Substitutions in a Nanobody Against a Crinkler Effector Domain

The target is a Crinkler effector protein N-terminal domain-containing protein from the fungus Rhizophagus irregularis. Its binding site consists of a strand and a neighbouring helix, which present hydrophobic side chains amid acidic and basic ones. All structures and binding effects described here are computed, and none has been measured.

Target sequence: MQITLKCFVLGENLSNSFKVKIDTGDTVLDLKKLIFEKKKNDITSKYPSELKLWKVDIGKDDEEKRKILRNQSRYTSELEGTELSPDESISKSWHSTGNRQPKENSIHVIVRGKLD

Starting nanobody: QVQLQESGGGLVMTGGSLRLSCAVSGRTSSVSGVAWFRQAPGKEREFVSGMNLYLGRTYSADSVKDRFTISRDKTKNTVYLQMNSLKPEDTAVYYCAATTEISSRPSTRPEEYDYWGQGTQVTVSS

Folding the sequences together gives this model.
Amino acid sequence: MQITLKCFVLGENLSNSFKVKIDTGDTVLDLKKLIFEKKKNDITSKYPSELKLWKVDIGKDDEEKRKILRNQSRYTSELEGTELSPDESISKSWHSTGNRQPKENSIHVIVRGKLD
Amino acid sequence: QVQLQESGGGLVMTGGSLRLSCAVSGRTSSVSGVAWFRQAPGKEREFVSGMNLYLGRTYSADSVKDRFTISRDKTKNTVYLQMNSLKPEDTAVYYCAATTEISSRPSTRPEEYDYWGQGTQVTVSS
């Protein structure tokens, strides 16, 4: 079953968030590949495996977390996310139905490229 | 923004083969998927085969999956449809279509494709 995840690359403007459709049976590595192909001209990472991803749930009205995203280029625990392992299935984090669906109008994935 | 041009259509006998080409130009880096559709006279446009350009995944309609193969030449920005064991039922105008929506698999729905070629005629005679 396919779900839509809203992704945000740390250090970018929030308006540059983008959506990815992915099957819950796909892997986190598949998600990294999709993100990498979309963003490879905008980030310094040379390979999808260099990306780090966190599962988050940052609603459009969550001003505290959105302020962090506007002001910081590093991941911080204040975002209350969980790092995604490349080997894991997407279904470990999200389902296509029920209370584990990605919430509408939220940012679901924080992306960090290779840093300094 | 994105232009698509099909080529390779023509007349072929039942059992024969053709290879269609879809040349993609313009803002090609934004294209995440390409698919082939076909339309016979008096029928609705139907999905034939598609490819996700980011993951390289392909999907073909059941009616053609054992006979048609979609492939890509990244260096030429060209997607191909190899059509083998052609039947009179395969007679149609074939269109390539492209999308910028990021997805892990090809869509079979024509409304999810933003850019369309003008089509190339394939005619399979008895």

Residues are numbered sequentially along each chain, without an antibody numbering scheme. In the starting model, the binder's CDR3 lies along the target strand, where Ile102 and Ser104 form backbone hydrogen bonds with target Lys21. From CDR2, Tyr54 and Leu55 rest on the helix around target Leu34, and Arg57 forms salt bridges with target Asp26 and Asp30. Each step is compared with the parent sequence, meaning the best design so far.

Step 1 is Asn52→Ile, in CDR2. The variant's predicted affinity sinks far below that of the parent sequence. Asn52 only grazes target Leu34, and isoleucine finds no steady contact. Binder Arg105 gains a salt bridge with target Asp26, but Tyr54 loses its packing on target Lys38. The branched side chain may disturb the way this loop sits on the helix.

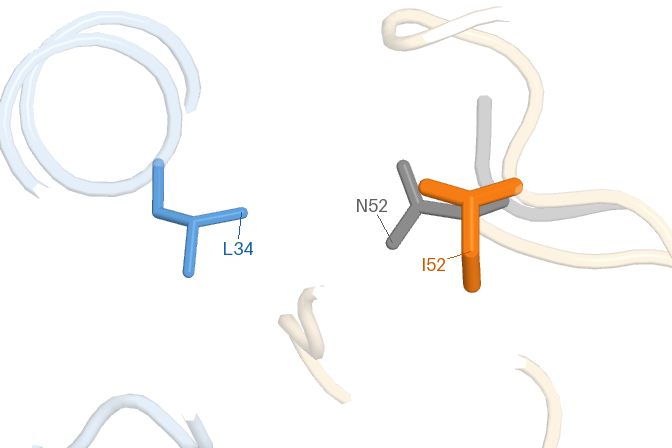
Asn52→Ile beside target Leu34, with the old side chain in gray, the new one in orange and the target in blue. The close-ups each come from a single predicted structure, whose polar contacts are dashed; the text follows the consensus of the predictions, so the two can differ.

Step 2 is Ser32→Leu + Leu53→Val + Tyr54→Gly + Ile102→Val. These substitutions are predicted to enhance affinity. Leu32, in CDR1, packs on target Glu37 and Lys38, and Val53 on Glu37, where neither old residue made steady contact. Gly54 gives up the tyrosine's packing on the helix, while Val102 keeps the isoleucine's contacts. Glutamate and lysine have nonpolar stems, and covering them with aliphatic groups plausibly replaces the ring, though no single substitution can be credited. The variant becomes the parent sequence.

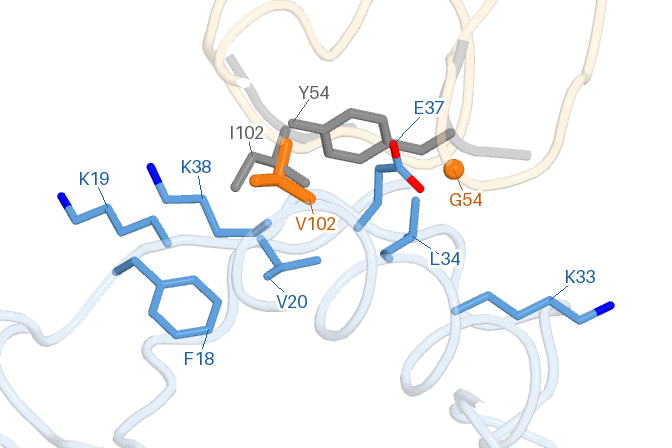
Ile102→Val and Tyr54→Gly, with target Val20, Lys33, Leu34, Glu37 and Lys38.

Step 3, Ser29→Val + Leu32→Tyr + Gly54→Gln + Glu112→Arg, is expected to leave the binder about as potent as the parent sequence, which is retained. Tyr32 packs on target Leu34 and Glu37 and hydrogen-bonds to the Lys38 backbone, and Gln54 also meets Glu37. However, binder Val102 loses its packing on the helix, Val29 has no steady partner, and Arg112 brings positive charge near target Lys21. Gains and losses appear to cancel.

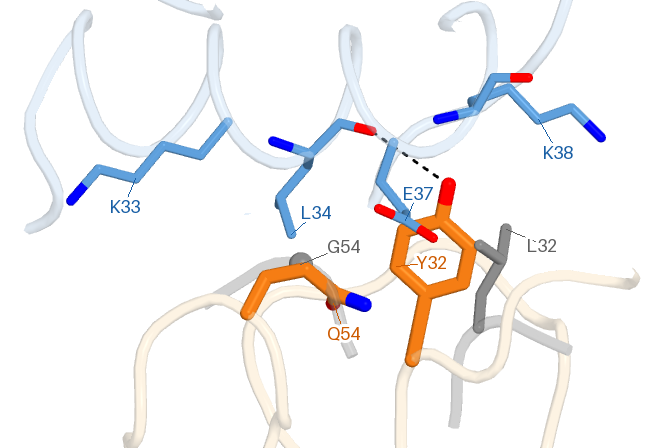
Leu32→Tyr and Gly54→Gln, with target Lys33, Leu34, Glu37 and Lys38.

Step 4 is Val53→His + Gly54→Lys + Val102→Tyr + Ser103→Tyr. Predicted affinity falls far below that of the parent sequence, and no reliable bound arrangement emerges. Every replacement is larger than the original. Val102 normally nestles against target Val20, Leu34 and Lys38, between strand and helix, where a tyrosine may not fit. The other substitutions could also be responsible.

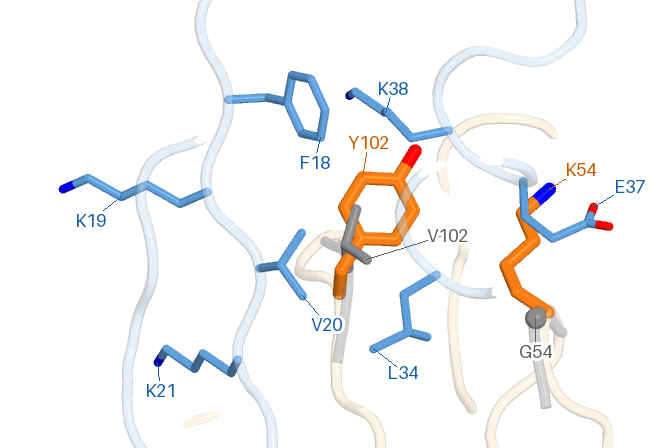
Val102→Tyr and Gly54→Lys, with target Val20, Lys21, Leu34, Glu37 and Lys38.

Step 5 is Leu32→Tyr alone. The substitution is predicted to be roughly neutral and is not kept. Tyrosine packs on target Glu37 and Lys38 just as leucine does, suggesting that an aromatic ring and an aliphatic group cover these stems about equally well.

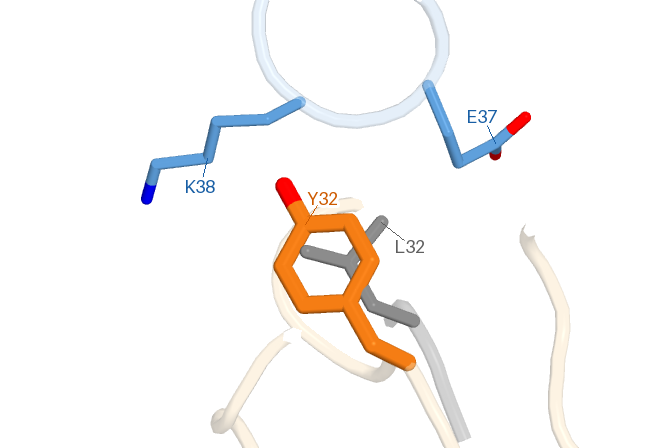
Leu32→Tyr beside target Glu37 and Lys38.

Step 6, Leu55→Gln + Ser104→Asn, is expected to render the binder far less potent, and the model cannot place it with confidence. In the parent sequence, Leu55 packs on target Asp30, Lys33 and Leu34. Ser104 lies against target Ile22 and hydrogen-bonds with Asp23 and Asp26. Glutamine may be too polar for the first site, or asparagine too large for the second.

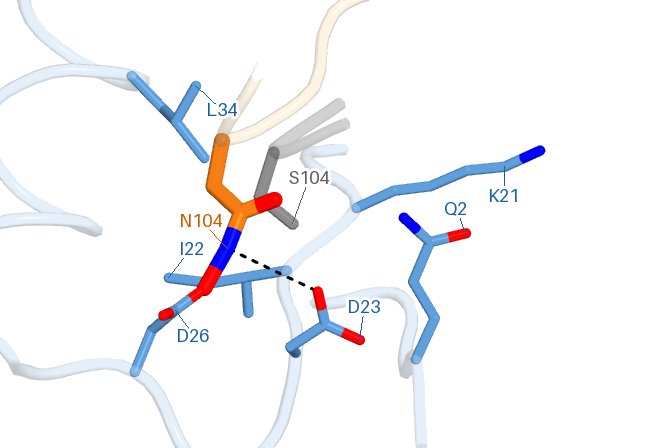
Ser104→Asn, with target Lys21, Ile22, Asp23 and Asp26.

Step 7 is Val53→Ser + Gly54→Ala + Leu55→Val + Arg57→Glu. The variant's computed affinity drops far below that of the parent sequence, with no dependable model of the complex. Glutamate at 57 would face target Asp26 and Asp30, turning attraction into repulsion. Shorter or more polar side chains at 53 and 55 would probably also cover the helix less well.

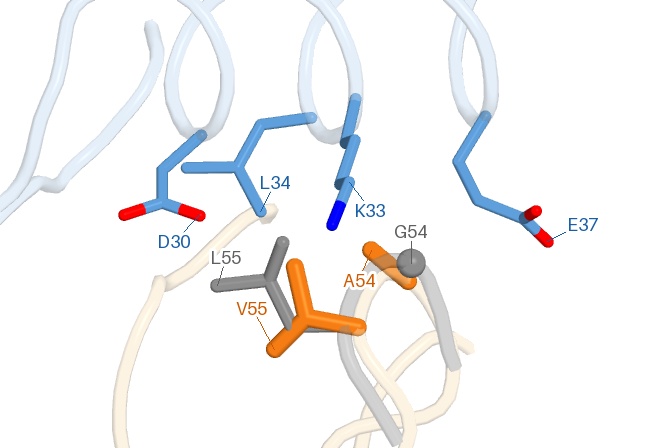
Leu55→Val and Gly54→Ala, with target Asp30, Lys33, Leu34 and Glu37.

Step 8 is Leu55→Arg + Ser104→Gln. The pair is predicted to reduce affinity sharply, leaving the binding mode unresolved. Arginine would put positive charge where leucine packs on target Lys33, and glutamine needs much more room than serine beside the strand. As in step 6, the two effects cannot be separated.

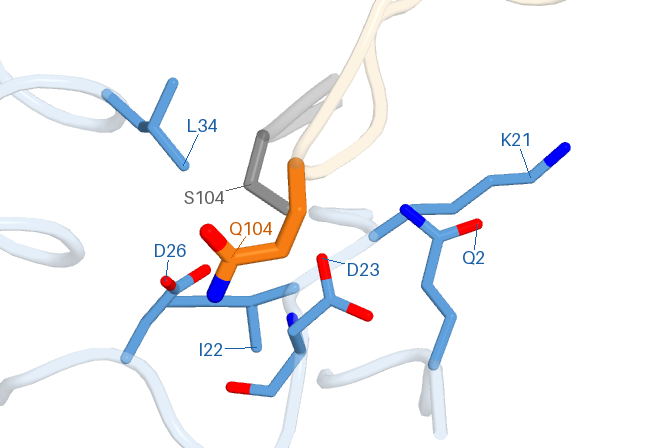
Ser104→Gln laid onto the parent's pose, with target Lys21, Ile22, Asp23 and Asp26.

Step 9, Ser103→Arg + Arg105→Asn, is expected to make the binder more potent. Arg103 keeps the serine's hydrogen bond to target Gln2 and adds packing on Lys21, despite their like charges. Binder Glu101, already paired with that lysine, now packs on it too and may offset the repulsion. Asn105 gives up the salt bridge to target Asp23, so that pairing seems dispensable here. Both substitutions enter the parent sequence.

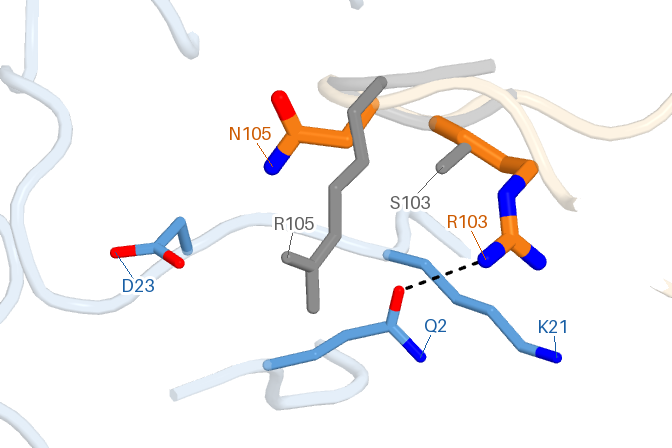
Ser103→Arg and Arg105→Asn, with target Gln2, Lys21 and Asp23.

Step 10 is Asn52→Leu + Ser104→Thr. Predicted affinity lies far below that of the parent sequence, and no trustworthy complex results. Threonine retains the hydroxyl that serine offers target Asp26, but its extra methyl group might crowd the strand near Ile22. Leucine at 52, close to target Leu34, could also contribute.

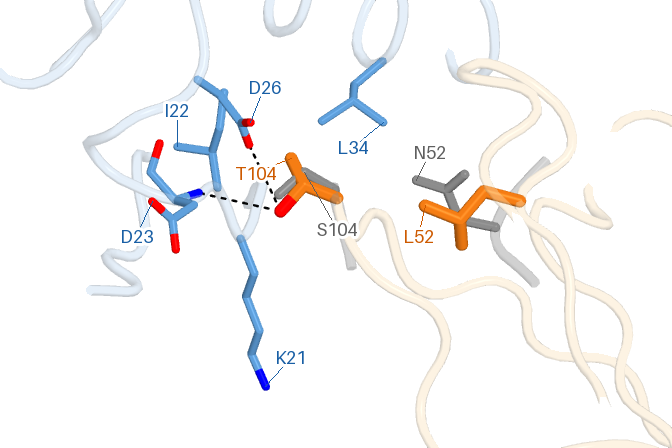
Ser104→Thr and Asn52→Leu, with target Lys21, Ile22, Asp23, Asp26 and Leu34.

Step 11 is Gly54→Val. The substitution is predicted to reduce affinity. Valine packs on target Lys33, Leu34 and Glu37, which glycine only brushes, but binder Leu32 loses target Lys38 and Val53 loses Glu37. A side chain here seems to compete with its neighbours for the helix. Gln54 likewise coincided with loss of the Val53 contact in step 3, where other changes may have compensated.

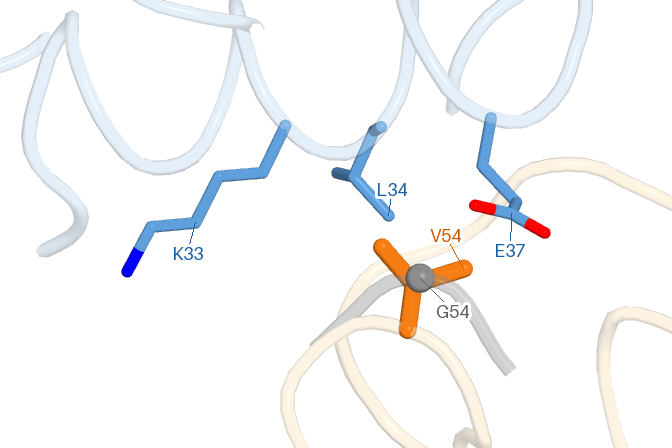
Gly54→Val beside target Lys33, Leu34 and Glu37.

Step 12, Ser29→Asn + Arg57→His + Arg103→Thr + Glu112→Asp, is expected to leave the binder far less potent. His57 loses the salt bridges to target Asp26 and Asp30. Thr103 still bonds to target Gln2 but no longer packs on Lys21, and Asp112 misses the salt bridge that Glu112 can make with that lysine. Position 29 changes little. The shorter side chains apparently fall short of their partners.

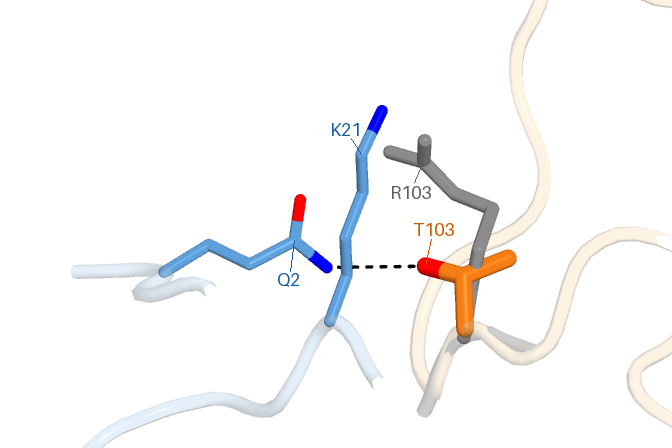
Arg103→Thr beside target Gln2 and Lys21.

Step 13 is Ser104→Ala. Predicted affinity stays about level with that of the parent sequence, which is retained. Alanine loses the hydrogen bonds to target Asp26 and the Asp23 backbone, yet preserves the backbone pairing with Lys21 and the packing on Ile22. Small size therefore seems to matter more here than the hydroxyl.

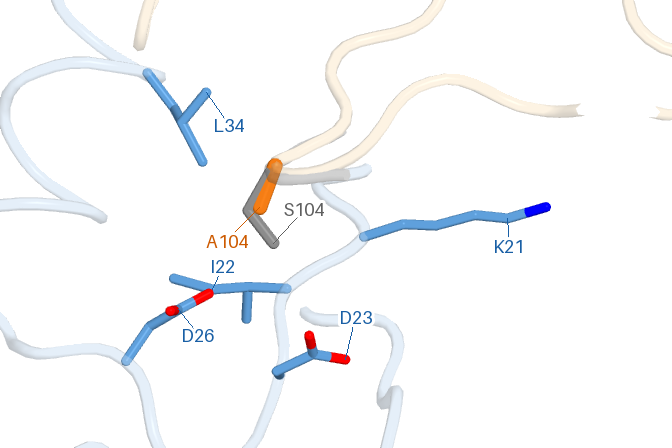
Ser104→Ala, with target Lys21, Ile22, Asp23 and Asp26.

Step 14 is Val53→Arg + Gly54→Asp + Leu55→Asp + Ser104→Asn. These substitutions are predicted to reduce affinity greatly, and the binder finds no convincing position. Charged groups replace the nonpolar CDR2 surface, with aspartates near target Asp30 and Glu37, while position 104 is again enlarged. Either feature could disrupt the interface.

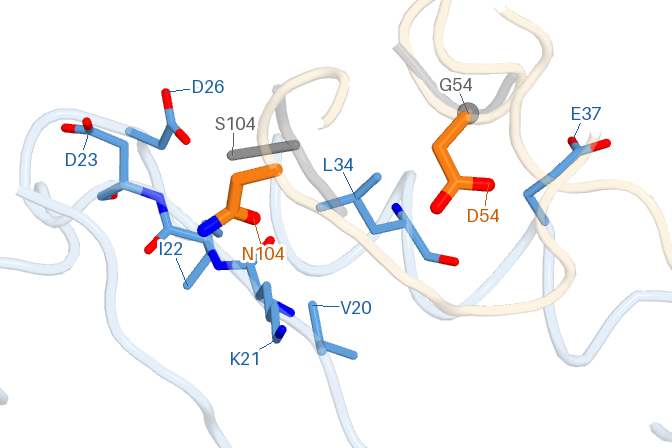
Ser104→Asn and Gly54→Asp laid onto the parent's pose, with target Lys21, Ile22, Asp26, Leu34 and Glu37.

Step 15, Asn52→Ile on the current parent sequence, is expected to render the binder more potent, and it is carried forward. Both residues merely graze target Leu34, so the contacts do not explain the gain. The same substitution fared far worse in step 1, when Tyr54 and Leu53 were present. The remodelled loop may now have room for isoleucine, although other positions have changed too.

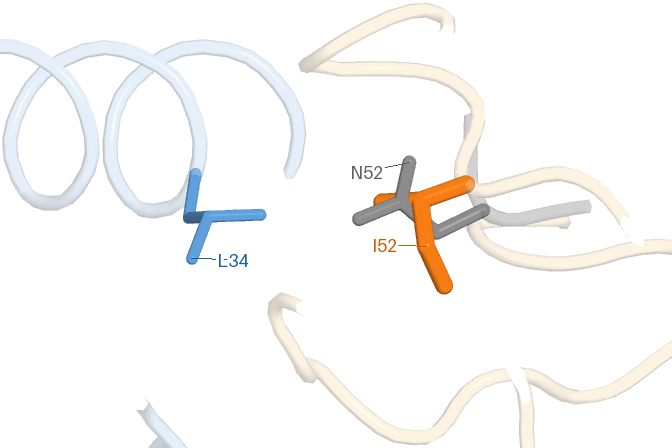
Asn52→Ile beside target Leu34.

Step 16 is Leu32→Ile + Glu101→Asp + Ser104→Lys + Glu112→Leu. The variant's modelled affinity sinks far below that of the parent sequence, and its placement is uncertain. Lysine could in principle pair with target Asp23 or Asp26, but probably overfills the space at 104. The shorter Asp101 may also reach target Lys21 less well than glutamate does.

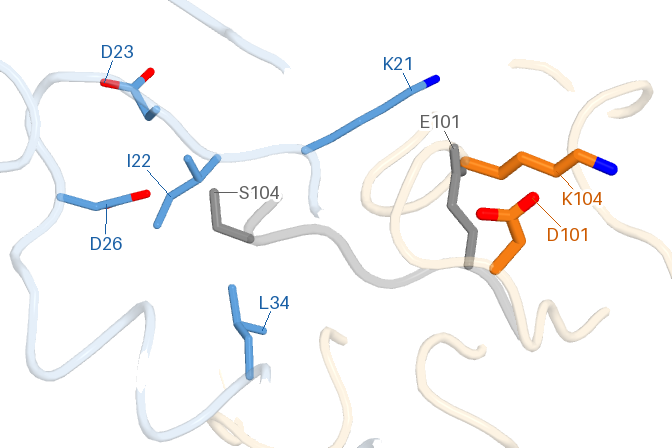
Ser104→Lys and Glu101→Asp laid onto the parent's pose, with target Lys21, Ile22, Asp23 and Asp26.

Step 17 is Leu32→Asn + Arg103→Ser. The pair is predicted to reduce affinity and is not kept. Asn32 abandons the packing on target Glu37 and Lys38, Ser103 makes only glancing contacts, and binder Ser29 loses a hydrogen bond to target Asn41. Small polar residues presumably leave exposed the stems that leucine and arginine covered.

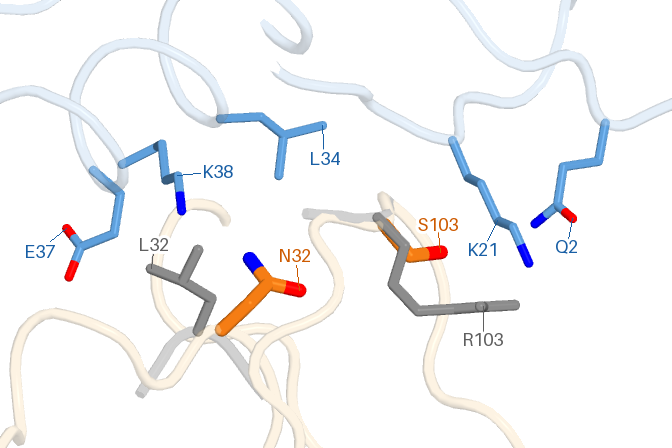
Arg103→Ser and Leu32→Asn, with target Gln2, Lys21, Leu34, Glu37 and Lys38.

The best design is that of step 15, which carries Ser32→Leu + Asn52→Ile + Leu53→Val + Tyr54→Gly + Ile102→Val + Ser103→Arg + Arg105→Asn. It is predicted to bind far better than the starting nanobody, with a confidently modelled interface.

Final nanobody: QVQLQESGGGLVMTGGSLRLSCAVSGRTSSVLGVAWFRQAPGKEREFVSGMIVGLGRTYSADSVKDRFTISRDKTKNTVYLQMNSLKPEDTAVYYCAATTEVRSNPSTRPEEYDYWGQGTQVTVSS

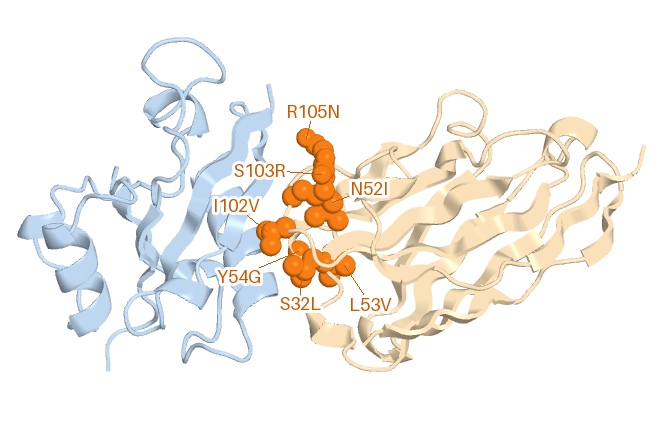
The final complex, with the target in pale blue, the binder in pale orange and side chains that differ from the start as orange spheres.

Along the target strand, the predictions favor backbone pairing with Lys21 through a modest aliphatic residue at binder position 102 and serine or alanine at 104. Glu101 and Arg103 supply long side chains that pack on the same lysine. On the helix, they favor nonpolar cover from leucine or tyrosine at 32, Val53 and Leu55, with glycine at 54 and Ile52 in this remodelled setting. Arg57 complements target Asp26 and Asp30.

The predictions disfavor valine at 54 and, less certainly, a small polar residue at 32. Every variant that enlarges position 104, replaces Leu55 or removes Arg57 also fares far worse. Those changes always come with others, so their individual costs are unknown, but a designer has good reason to avoid them.